Variants of an antibody Fv against a YcgL domain-containing protein

Target, a YcgL domain-containing protein from Gammaproteobacteria (residues unprefixed): MYIFSVTAKTRHDIEGFSKGQEVPFIVYINFKDLYGAEKLCQIFVIKEGFYDVVIEKRKLITEKSLQDQSLVEKDKALQEALKTGYTIQLFSRH

Starting Fv (heavy chain H: and light chain L:, each numbered sequentially): VH: EVTLKESGPALVKPTQTLTLTCTFSGFRLSIPFLGVGWIRQPPGKALEWLANIEYDDEKYYNPSLKNRLTISKDTSKNQVVLTMTNMDPVDTATYYCARRRSTRYDVWGQGTMVTVSS VL: DIQMTQSPSSLSASVGDRVTITCLASEDVDNRLAWYQQKPGKAPKLLIYAARFLESGVPSRFSGSGSGTDYTLTISSLQPEDFATYYCQQAGGTSWTFGGGTKVEIK

Predicted complex (target, then binder):
């Protein structure tokens, strides 16, 4: 599993952001290969209506870390990505 | 609202250990790529990075101060603690805590002035 | 560890002027660079992150550019409220570093 810190511009007005504004995301990709995970990250962010995608940071969540129940229980987006293959978490205003 | 506030002694004596607490609200330190950093600024001088602690408990220190600094967090109390040993008058500065988001500090505390004097 | 050289250390300019501040990194920081504004007696305020992205609520007269080791903050039309000291900060490595600061004085 990889997680990415991403910034991209929105094509449309969304809550808290105007068209063309920079929007920060956290993207979870349940994929083993870094190159493939980065490609999937860009594809999913673009499909959600964004452009000018920049991956700022990346983190490998190892199989050992995924077996740590205290880490998994604290991260609902991680749980969703384990079940569905990915999660996109838009920046919250709070 | 996201807020951070520094607390600790305004005055310490040379050789003493400084303990500073950053109390924050409006976010959880368990969110990926968030963290808390400590930065100091001597009067009339530039900002100096001290340490970062990340959501996954990774810790990073200014290499020139590494043997004097310890950073820890208590996520149940929304607190980050910085300890700095063997204080010296040259360590007199305003000390800030700030929320790290990925590669930047997007929210800062107001700072606390620490004077090191005999 | 990555060192930051910020220039100039100070400048004076008139309202409406274009102001340019430069930071040079000792190594490639891969656009992991932020710019901050600090007014006297106040905490720093984030302006630009990831070299070129404008923080929410920051006026559009602020912009960031550059890549690799060379980075620039530009104020396209200086306003009276832009009197402050500006700092760059790199996050290219595990150790972070601030530039020495640039004091901007308004004539």
């Amino acid at each position: 599993m990889y997680i990415f810190s991403v910034t991209a511009k929105t094509r449309h007005d969304i809550e808290g952001f105007s068209k063309g504004q920079e929007v920060p995301f956290i993207v979870y990709i349940n994929f083993k290969d870094l190159y493939g995970a980065e490609k999937l990250c860009q594809i999913f962010v673009i499909k959600e209506g964004f452009y000018d995608v920049v991956i700022e940071k990346r983190k490998l969540i190892t199989e050992k870390s995924l077996q740590d129940q205290s880490l998994v229980e604290k991260d609902k987006a991680l749980q969703e990505a384990l079940k569905t293959g990915y999660t996109i978490q838009l920046f919250s205003r709070h | 609202e996201v807020t951070l506030k520094e607390s600790g002694p305004a005055l310490v004596k040379p050789t003493q250990t400084l303990t500073l607490t950053c109390t924050f609200s409006g976010f959880r330190l368990s969110i990926p790529f968030l963290g808390v950093g400590w930065i100091r600024q001597p009067p009339g001088k530039a900002l100096e990075w001290l340490a970062n602690i990340e959501y996954d408990d990774e810790k990073y220190y200014n290499p020139s101060l590494k043997n004097r600094l310890t950073i820890s967090k208590d996520t149940s109390k929304n607190q980050v603690v910085l300890t700095m040993t063997n204080m010296d008058p040259v360590d007199t500065a305003t000390y800030y805590c700030a929320r790290r988001r990925s590669t930047r500090y997007d929210v800062w505390g107001q700072g606390t002035m620490v004077t090191v004097s005999s | 560890d990555i060192q930051m050289t910020q220039s100039p250390s100070s400048l004076s300019a008139s309202v409406g002027d274009r102001v340019t501040i430069t930071c040079l990194a000792s190594e490639d920081v891969d656009n992991r660079l932020a710019w901050y504004q600090q007014k006297p007696g106040k905490a720093p305020k984030l302006l630009i992150y990831a070299a070129r992205f404008l923080e929410s609520g920051v006026p559009s007269r602020f912009s960031g550019s550059g890549s690799g080791t060379d980075y620039t903050l530009t104020i396209s039309s200086l306003q009276p409220e832009d009197f402050a000291t500006y700092y760059c900060q790199q996050a290219g490595g595990t150790s972070w570093t601030f530039g020495g600061g640039t004091k901007v004085e308004i004539k």

All structures and binding outcomes described here are computed, and none comes from a measurement.

(1) The starting Fv is the initial working design. L:Y49K replaces a framework tyrosine that rests against the target's Thr7. Predicted affinity is essentially unchanged, and the mutation is not kept. The lysine leaves Thr7 and forms a salt bridge with Glu22, so the new charge pair may roughly offset the lost packing.

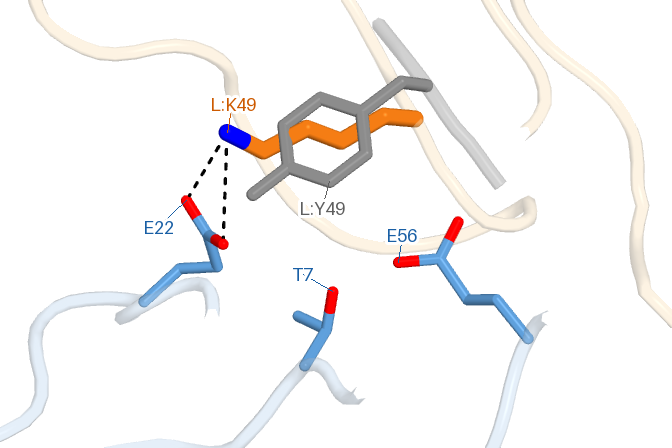
L:Y49K is shown with Thr7, Glu22 and Glu56, with the old side chain gray, the new one orange and target residues blue. In every panel, a dashed line is a polar contact in that particular model; the text counts only contacts that most of the models share.

(2) This mutant combines H:F33W in CDR-H1 with L:F53L in CDR-L2. H:Phe33 lies against the strand residues Ile3, Phe4, Ser5, Lys57, Arg58 and Lys59, while L:Phe53 covers Thr7, Glu22 and Val54. The mutant is expected to be a weaker binder and is set aside. It cannot be placed reliably on the target, so its contacts are unknown. Either the bulkier tryptophan or the loss of the light-chain ring could be responsible.

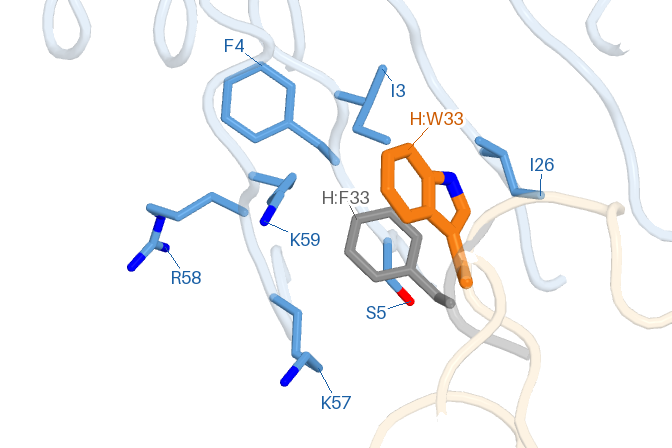
H:F33W, from the double mutant overlaid on the earlier pose, is shown with Ile3, Phe4, Ser5 and Lys57 to Lys59.

(3) H:F33Y adds a hydroxyl to the ring that contacts Ile3 to Ser5 and Lys57 to Lys59. Predicted affinity falls, and phenylalanine stays. No dependable model of the complex emerges. One plausible reading is that the site offers the hydroxyl neither room nor a hydrogen-bond partner to repay its removal from water.

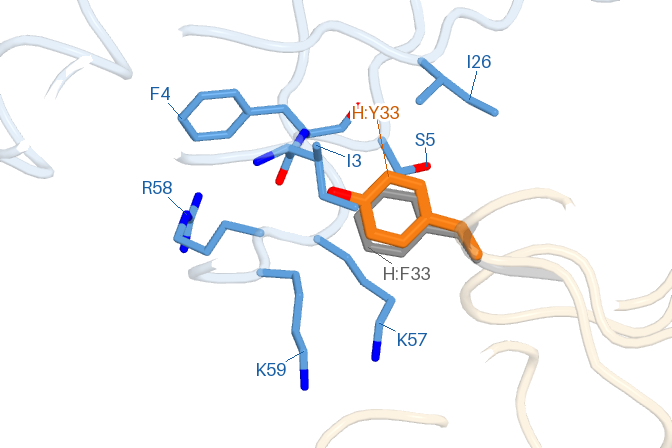
H:F33Y is superimposed on the earlier pose among Ile3, Phe4, Ile26 and Lys57 to Lys59.

(4) H:F33W alone puts a larger ring system at the same site on the target's strands. Predicted affinity decreases, leaving the working design as it is. The binding geometry is again uncertain, but the indole may be too large for the space. This mutation is thus harmful without L:F53L, whose own effect remains unknown.

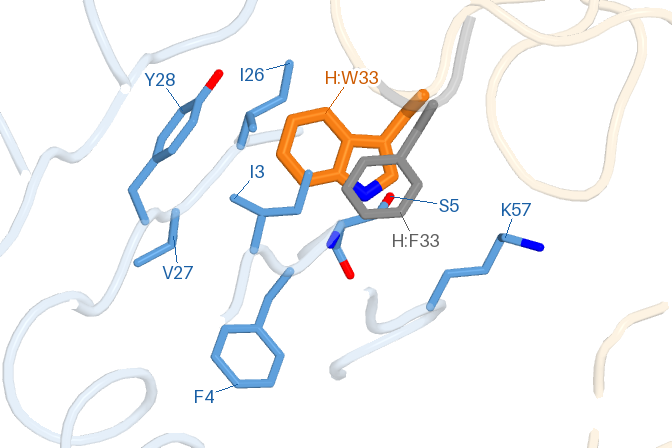
The single mutant H:F33W is laid onto the earlier pose beside Ile3, Phe4, Ile26, Val27 and Tyr28.

(5) H:R101F replaces a CDR-H3 arginine that leans on Phe91. Predicted affinity rises sharply, and the mutant becomes the working design. The new ring touches Ile26 as well as Phe91. Elsewhere, H:Leu34 and H:Arg99 come into contact with Phe91, and L:Glu55 gains a salt bridge to Arg93. An uncharged ring probably suits this hydrophobic patch better than a guanidinium group and lets the neighboring loops settle closer.

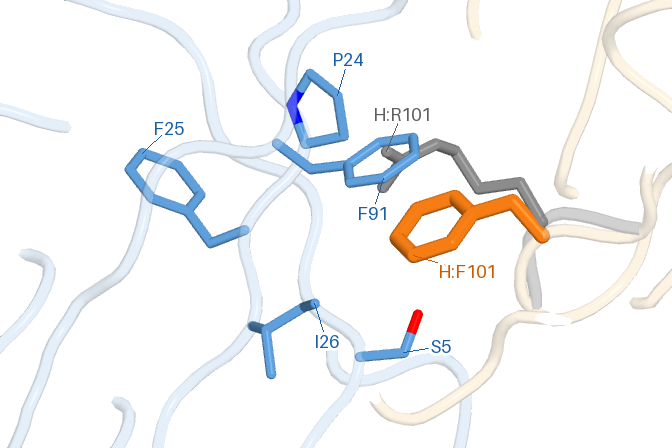
H:R101F is shown with Ser5, Pro24, Phe25, Ile26 and Phe91.

(6) H:R99V shortens the CDR-H3 residue that now lies against Phe91. The mutant is expected to be a much weaker binder and is dropped. Valine makes no lasting contact with the target, although H:Val2 and H:Asp106 now touch Arg93. The short, branched side chain apparently cannot reach Phe91, and it may also alter the shape of the loop.

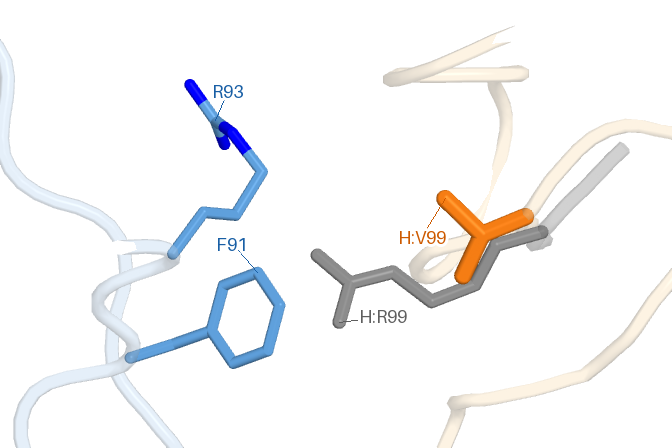
H:R99V appears beside Phe91 and Arg93.

(7) H:F33Q substitutes a polar amide for the ring that contacts Ile3 to Ser5, Lys57 to Lys59 and, in the working design, Ile26. There is a large fall in predicted affinity, so phenylalanine is retained. The mutant has no well-defined placement on the target. Taken with the tyrosine and tryptophan results, this suggests a site that prefers a wholly nonpolar side chain of about phenylalanine's size.

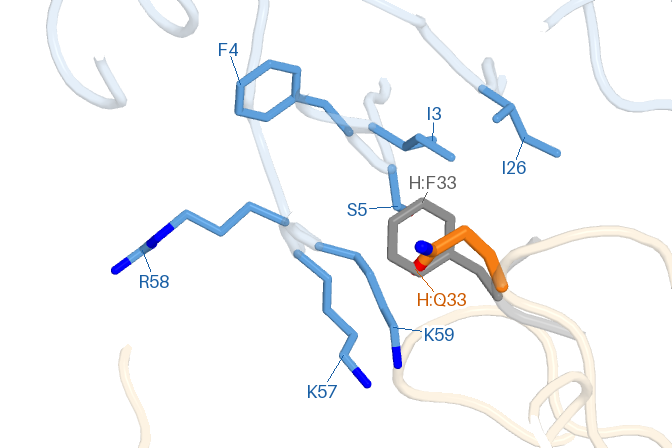
H:F33Q is overlaid on the earlier pose with Ile3, Phe4, Ser5, Ile26 and Lys57 to Lys59.

(8) H:R99Y exchanges the arginine beside Phe91 for an aromatic residue. Predicted affinity decreases, and the mutation is not adopted. Tyrosine contacts both Phe91 and Arg93, and H:Asp106 gains packing and a salt bridge with Arg93. Reaching Phe91 may be why tyrosine costs less than valine, but these contacts do not explain why arginine is preferred to it.

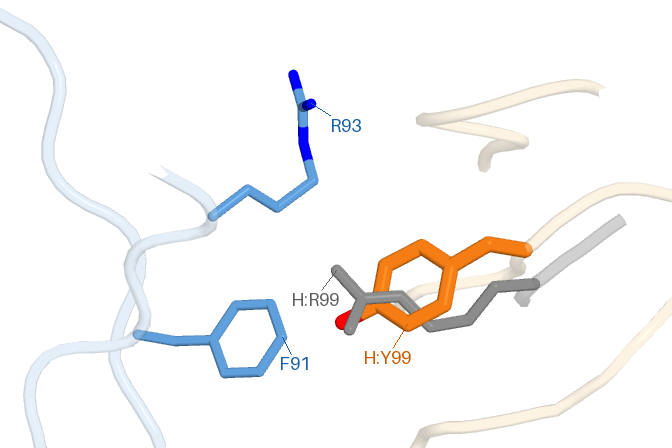
H:R99Y is drawn with Phe91 and Arg93.

(9) L:L54F enlarges a CDR-L2 leucine that only grazes Glu22. This mutant is expected to be a stronger binder and is carried forward as the working design. L:Phe54 sits against Glu22 and makes a backbone hydrogen bond to it. The ring cannot supply that bond itself, so it may help by holding the loop closer to the target strand while adding contact surface.

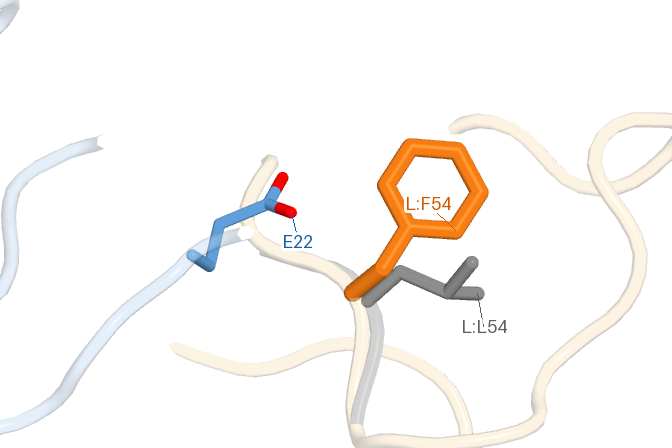
L:L54F is shown next to Glu22.

(10) H:S30R introduces a long, positively charged side chain at a CDR-H1 position with no persistent target contact. Predicted affinity stays about level, and serine is kept. The arginine just brushes Lys74, a contact probably too marginal for either packing or charge repulsion to matter.

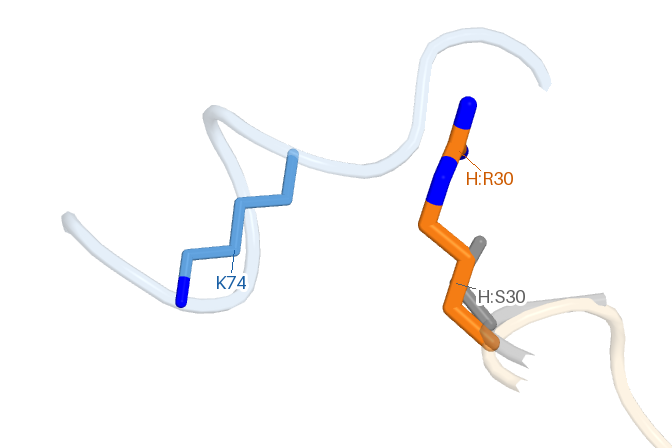
H:S30R is drawn with Lys74.

(11) L:R32K in CDR-L1 is paired with L:F53W in CDR-L2. L:Arg32 hydrogen-bonds to the backbone of Glu56 and lies near the like-charged Arg58, while L:Phe53 contacts Thr7, Glu22 and Val54. Predicted affinity falls steeply, and neither mutation is kept. Lysine loses the hydrogen bond and scarcely reaches Glu56. Tryptophan keeps the old ring's partners, but the adjacent salt bridge from L:Arg52 to Asp52 disappears. Both polar losses could contribute, and the cost cannot be assigned to either mutation alone.

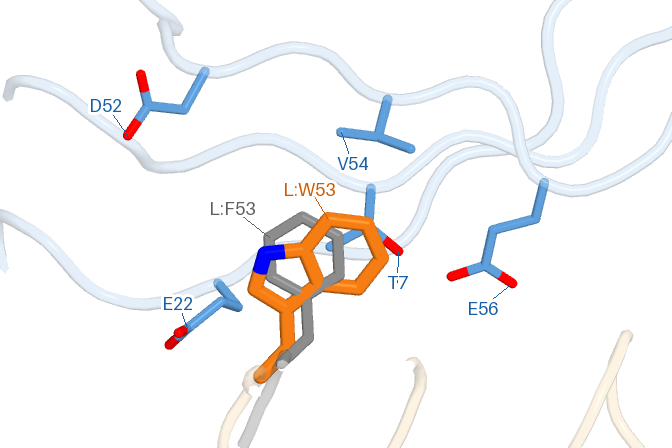
L:F53W is shown with Thr7, Glu22, Asp52, Val54 and Glu56.

(12) L:R52I replaces the CDR-L2 arginine that pairs with the target's Asp52 and sits close to Lys9. The result is expected to be a weaker binder, so arginine stays. Isoleucine makes only a glancing contact with Glu22. The salt bridge appears to be worth more than any relief from repulsion by Lys9.

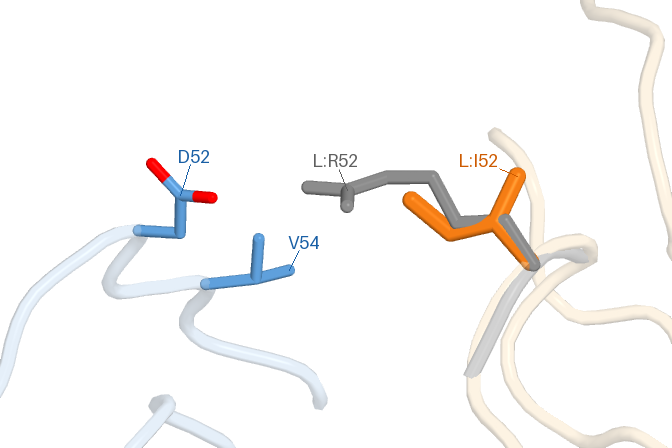
L:R52I appears with the target's Asp52 and Val54.

(13) H:D56W places a bulky aromatic residue in CDR-H2, where aspartate forms a salt bridge with Lys59. Little changes in predicted affinity, and the working design stands. Tryptophan spreads over Lys59, Ile61, Ser65 and Leu71, while H:Ile31 gains contact with Ile26 and H:Pro32 with Tyr28. The broader packing may do no more than compensate for the lost charge pair.

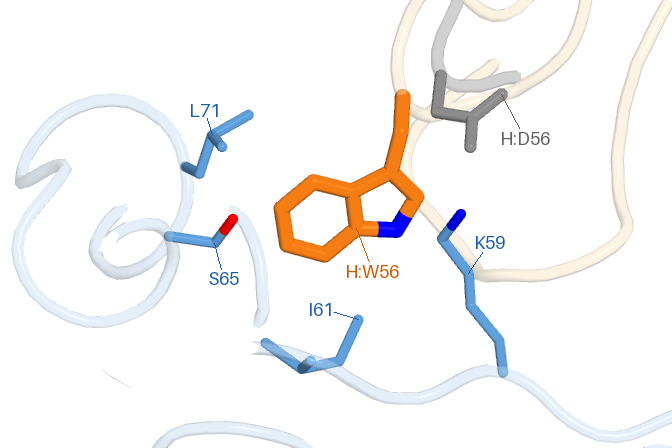
H:D56W is shown among Lys59, Ile61, Ser65 and Leu71.

(14) H:F101Y adds a hydroxyl to the CDR-H3 ring resting on Ile26 and Phe91. The mutant is expected to bind about as well as the working design and is not taken forward. Tyrosine preserves that packing and adds a hydrogen bond to the backbone of Phe25. The ring seems to be the important feature, with the new bond perhaps only repaying the cost of desolvating the hydroxyl.

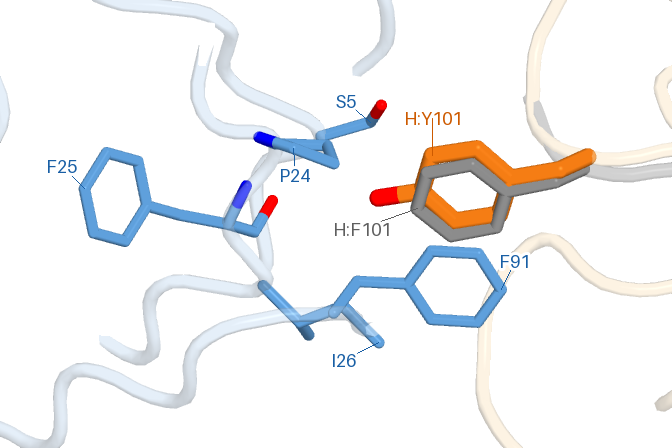
H:F101Y is drawn with Ser5, Pro24, Phe25, Ile26 and Phe91.

(15) H:Y60N in CDR-H2 is combined with L:N31G in CDR-L1. Neither original residue is in regular contact with the target. Predicted affinity increases, and both mutations enter the working design. The new residues also lack stable contacts, but H:Glu54 gains salt bridges to Lys57 and Lys59, and H:Thr103 shifts its packing from Lys57 to Glu56. The benefit is probably indirect, with the smaller side chains letting the loops adjust, and neither mutation can be credited separately.

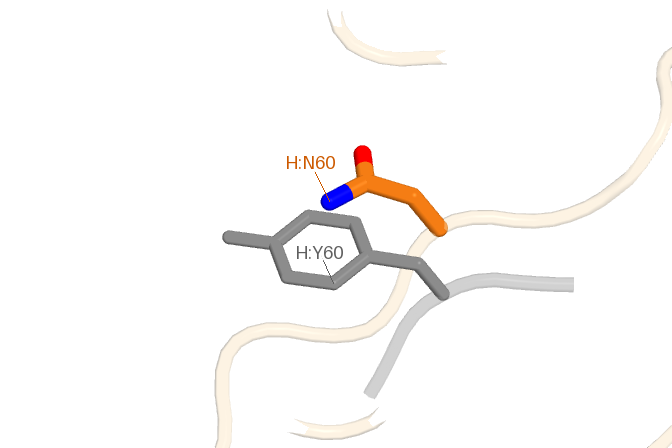
H:Y60N is shown with no target residue near enough to be drawn.

(16) H:F101R returns arginine to the CDR-H3 position where phenylalanine contacts Ile26 and Phe91. Predicted affinity falls, and phenylalanine is retained. Arginine still touches Phe91 but not Ile26. The hydrogen bond from L:Tyr49 to Thr7 and the salt bridge from L:Glu55 to Arg93 are also lost. As in mutant 5, a ring here appears to support contacts well beyond its own.

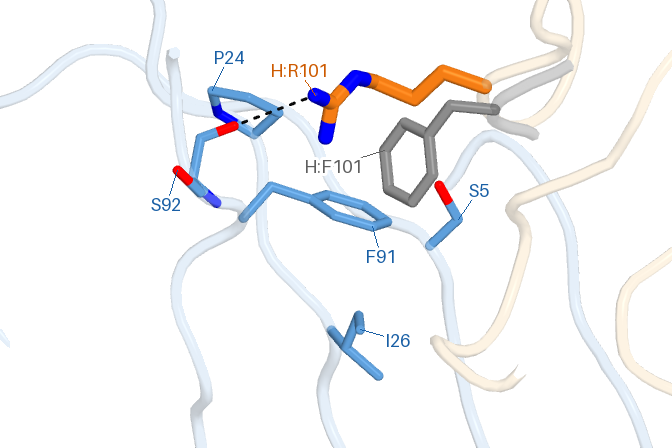
H:F101R is shown with Ser5, Pro24, Ile26, Phe91 and Ser92.

The best design of the series is mutant 15, which carries H:Y60N, H:R101F, L:N31G and L:L54F. It is expected to be a much stronger binder than the starting Fv, and its interface is modelled with confidence.

Final Fv: VH: EVTLKESGPALVKPTQTLTLTCTFSGFRLSIPFLGVGWIRQPPGKALEWLANIEYDDEKNYNPSLKNRLTISKDTSKNQVVLTMTNMDPVDTATYYCARRFSTRYDVWGQGTMVTVSS VL: DIQMTQSPSSLSASVGDRVTITCLASEDVDGRLAWYQQKPGKAPKLLIYAARFFESGVPSRFSGSGSGTDYTLTISSLQPEDFATYYCQQAGGTSWTFGGGTKVEIK

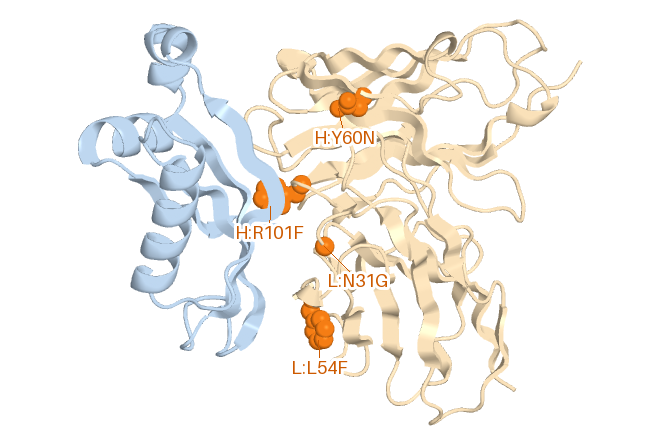
The whole final complex is shown with the target pale blue, the binder pale orange and the side chains that differ from the start as orange spheres.

Against this target, the predictions favor aromatic anchors at H:33 and H:101. Phenylalanine is preferred at H:33, where it meets Ile3 to Ser5, Ile26 and Lys57 to Lys59, and the larger or more polar replacements tried all lower predicted affinity. At H:101, either phenylalanine or tyrosine suits the patch formed by Ile26 and Phe91, whereas arginine is disfavored. At H:99, arginine is preferred to tyrosine and especially to valine, even though it lies near the like-charged Arg93 in the final model.

Around these anchors, the favored design matches the target's charges. H:Glu54, H:Asp56 and H:Glu58 face Lys59, with H:Glu54 also reaching Lys57. H:Arg104 pairs with Glu56, L:Glu55 with Arg93 and L:Arg52 with Asp52. Of those varied, L:52 does better with its positive charge, while H:56 can trade its charge for broad packing at no clear predicted cost or gain.

On the light chain, the predictions favor phenylalanine at L:54 beside Glu22 and argue for keeping L:Arg32 and L:Phe53, since even conservative replacements are costly when made together. The smaller H:Asn60 and L:Gly31 are favored as a pair despite lying off the contact surface. The changes to avoid are altering the size or polarity of H:Phe33, placing arginine on the hydrophobic patch at H:101, shortening H:Arg99 and breaking the salt bridge to Asp52. Added contacts alone do not ensure a rise in predicted affinity.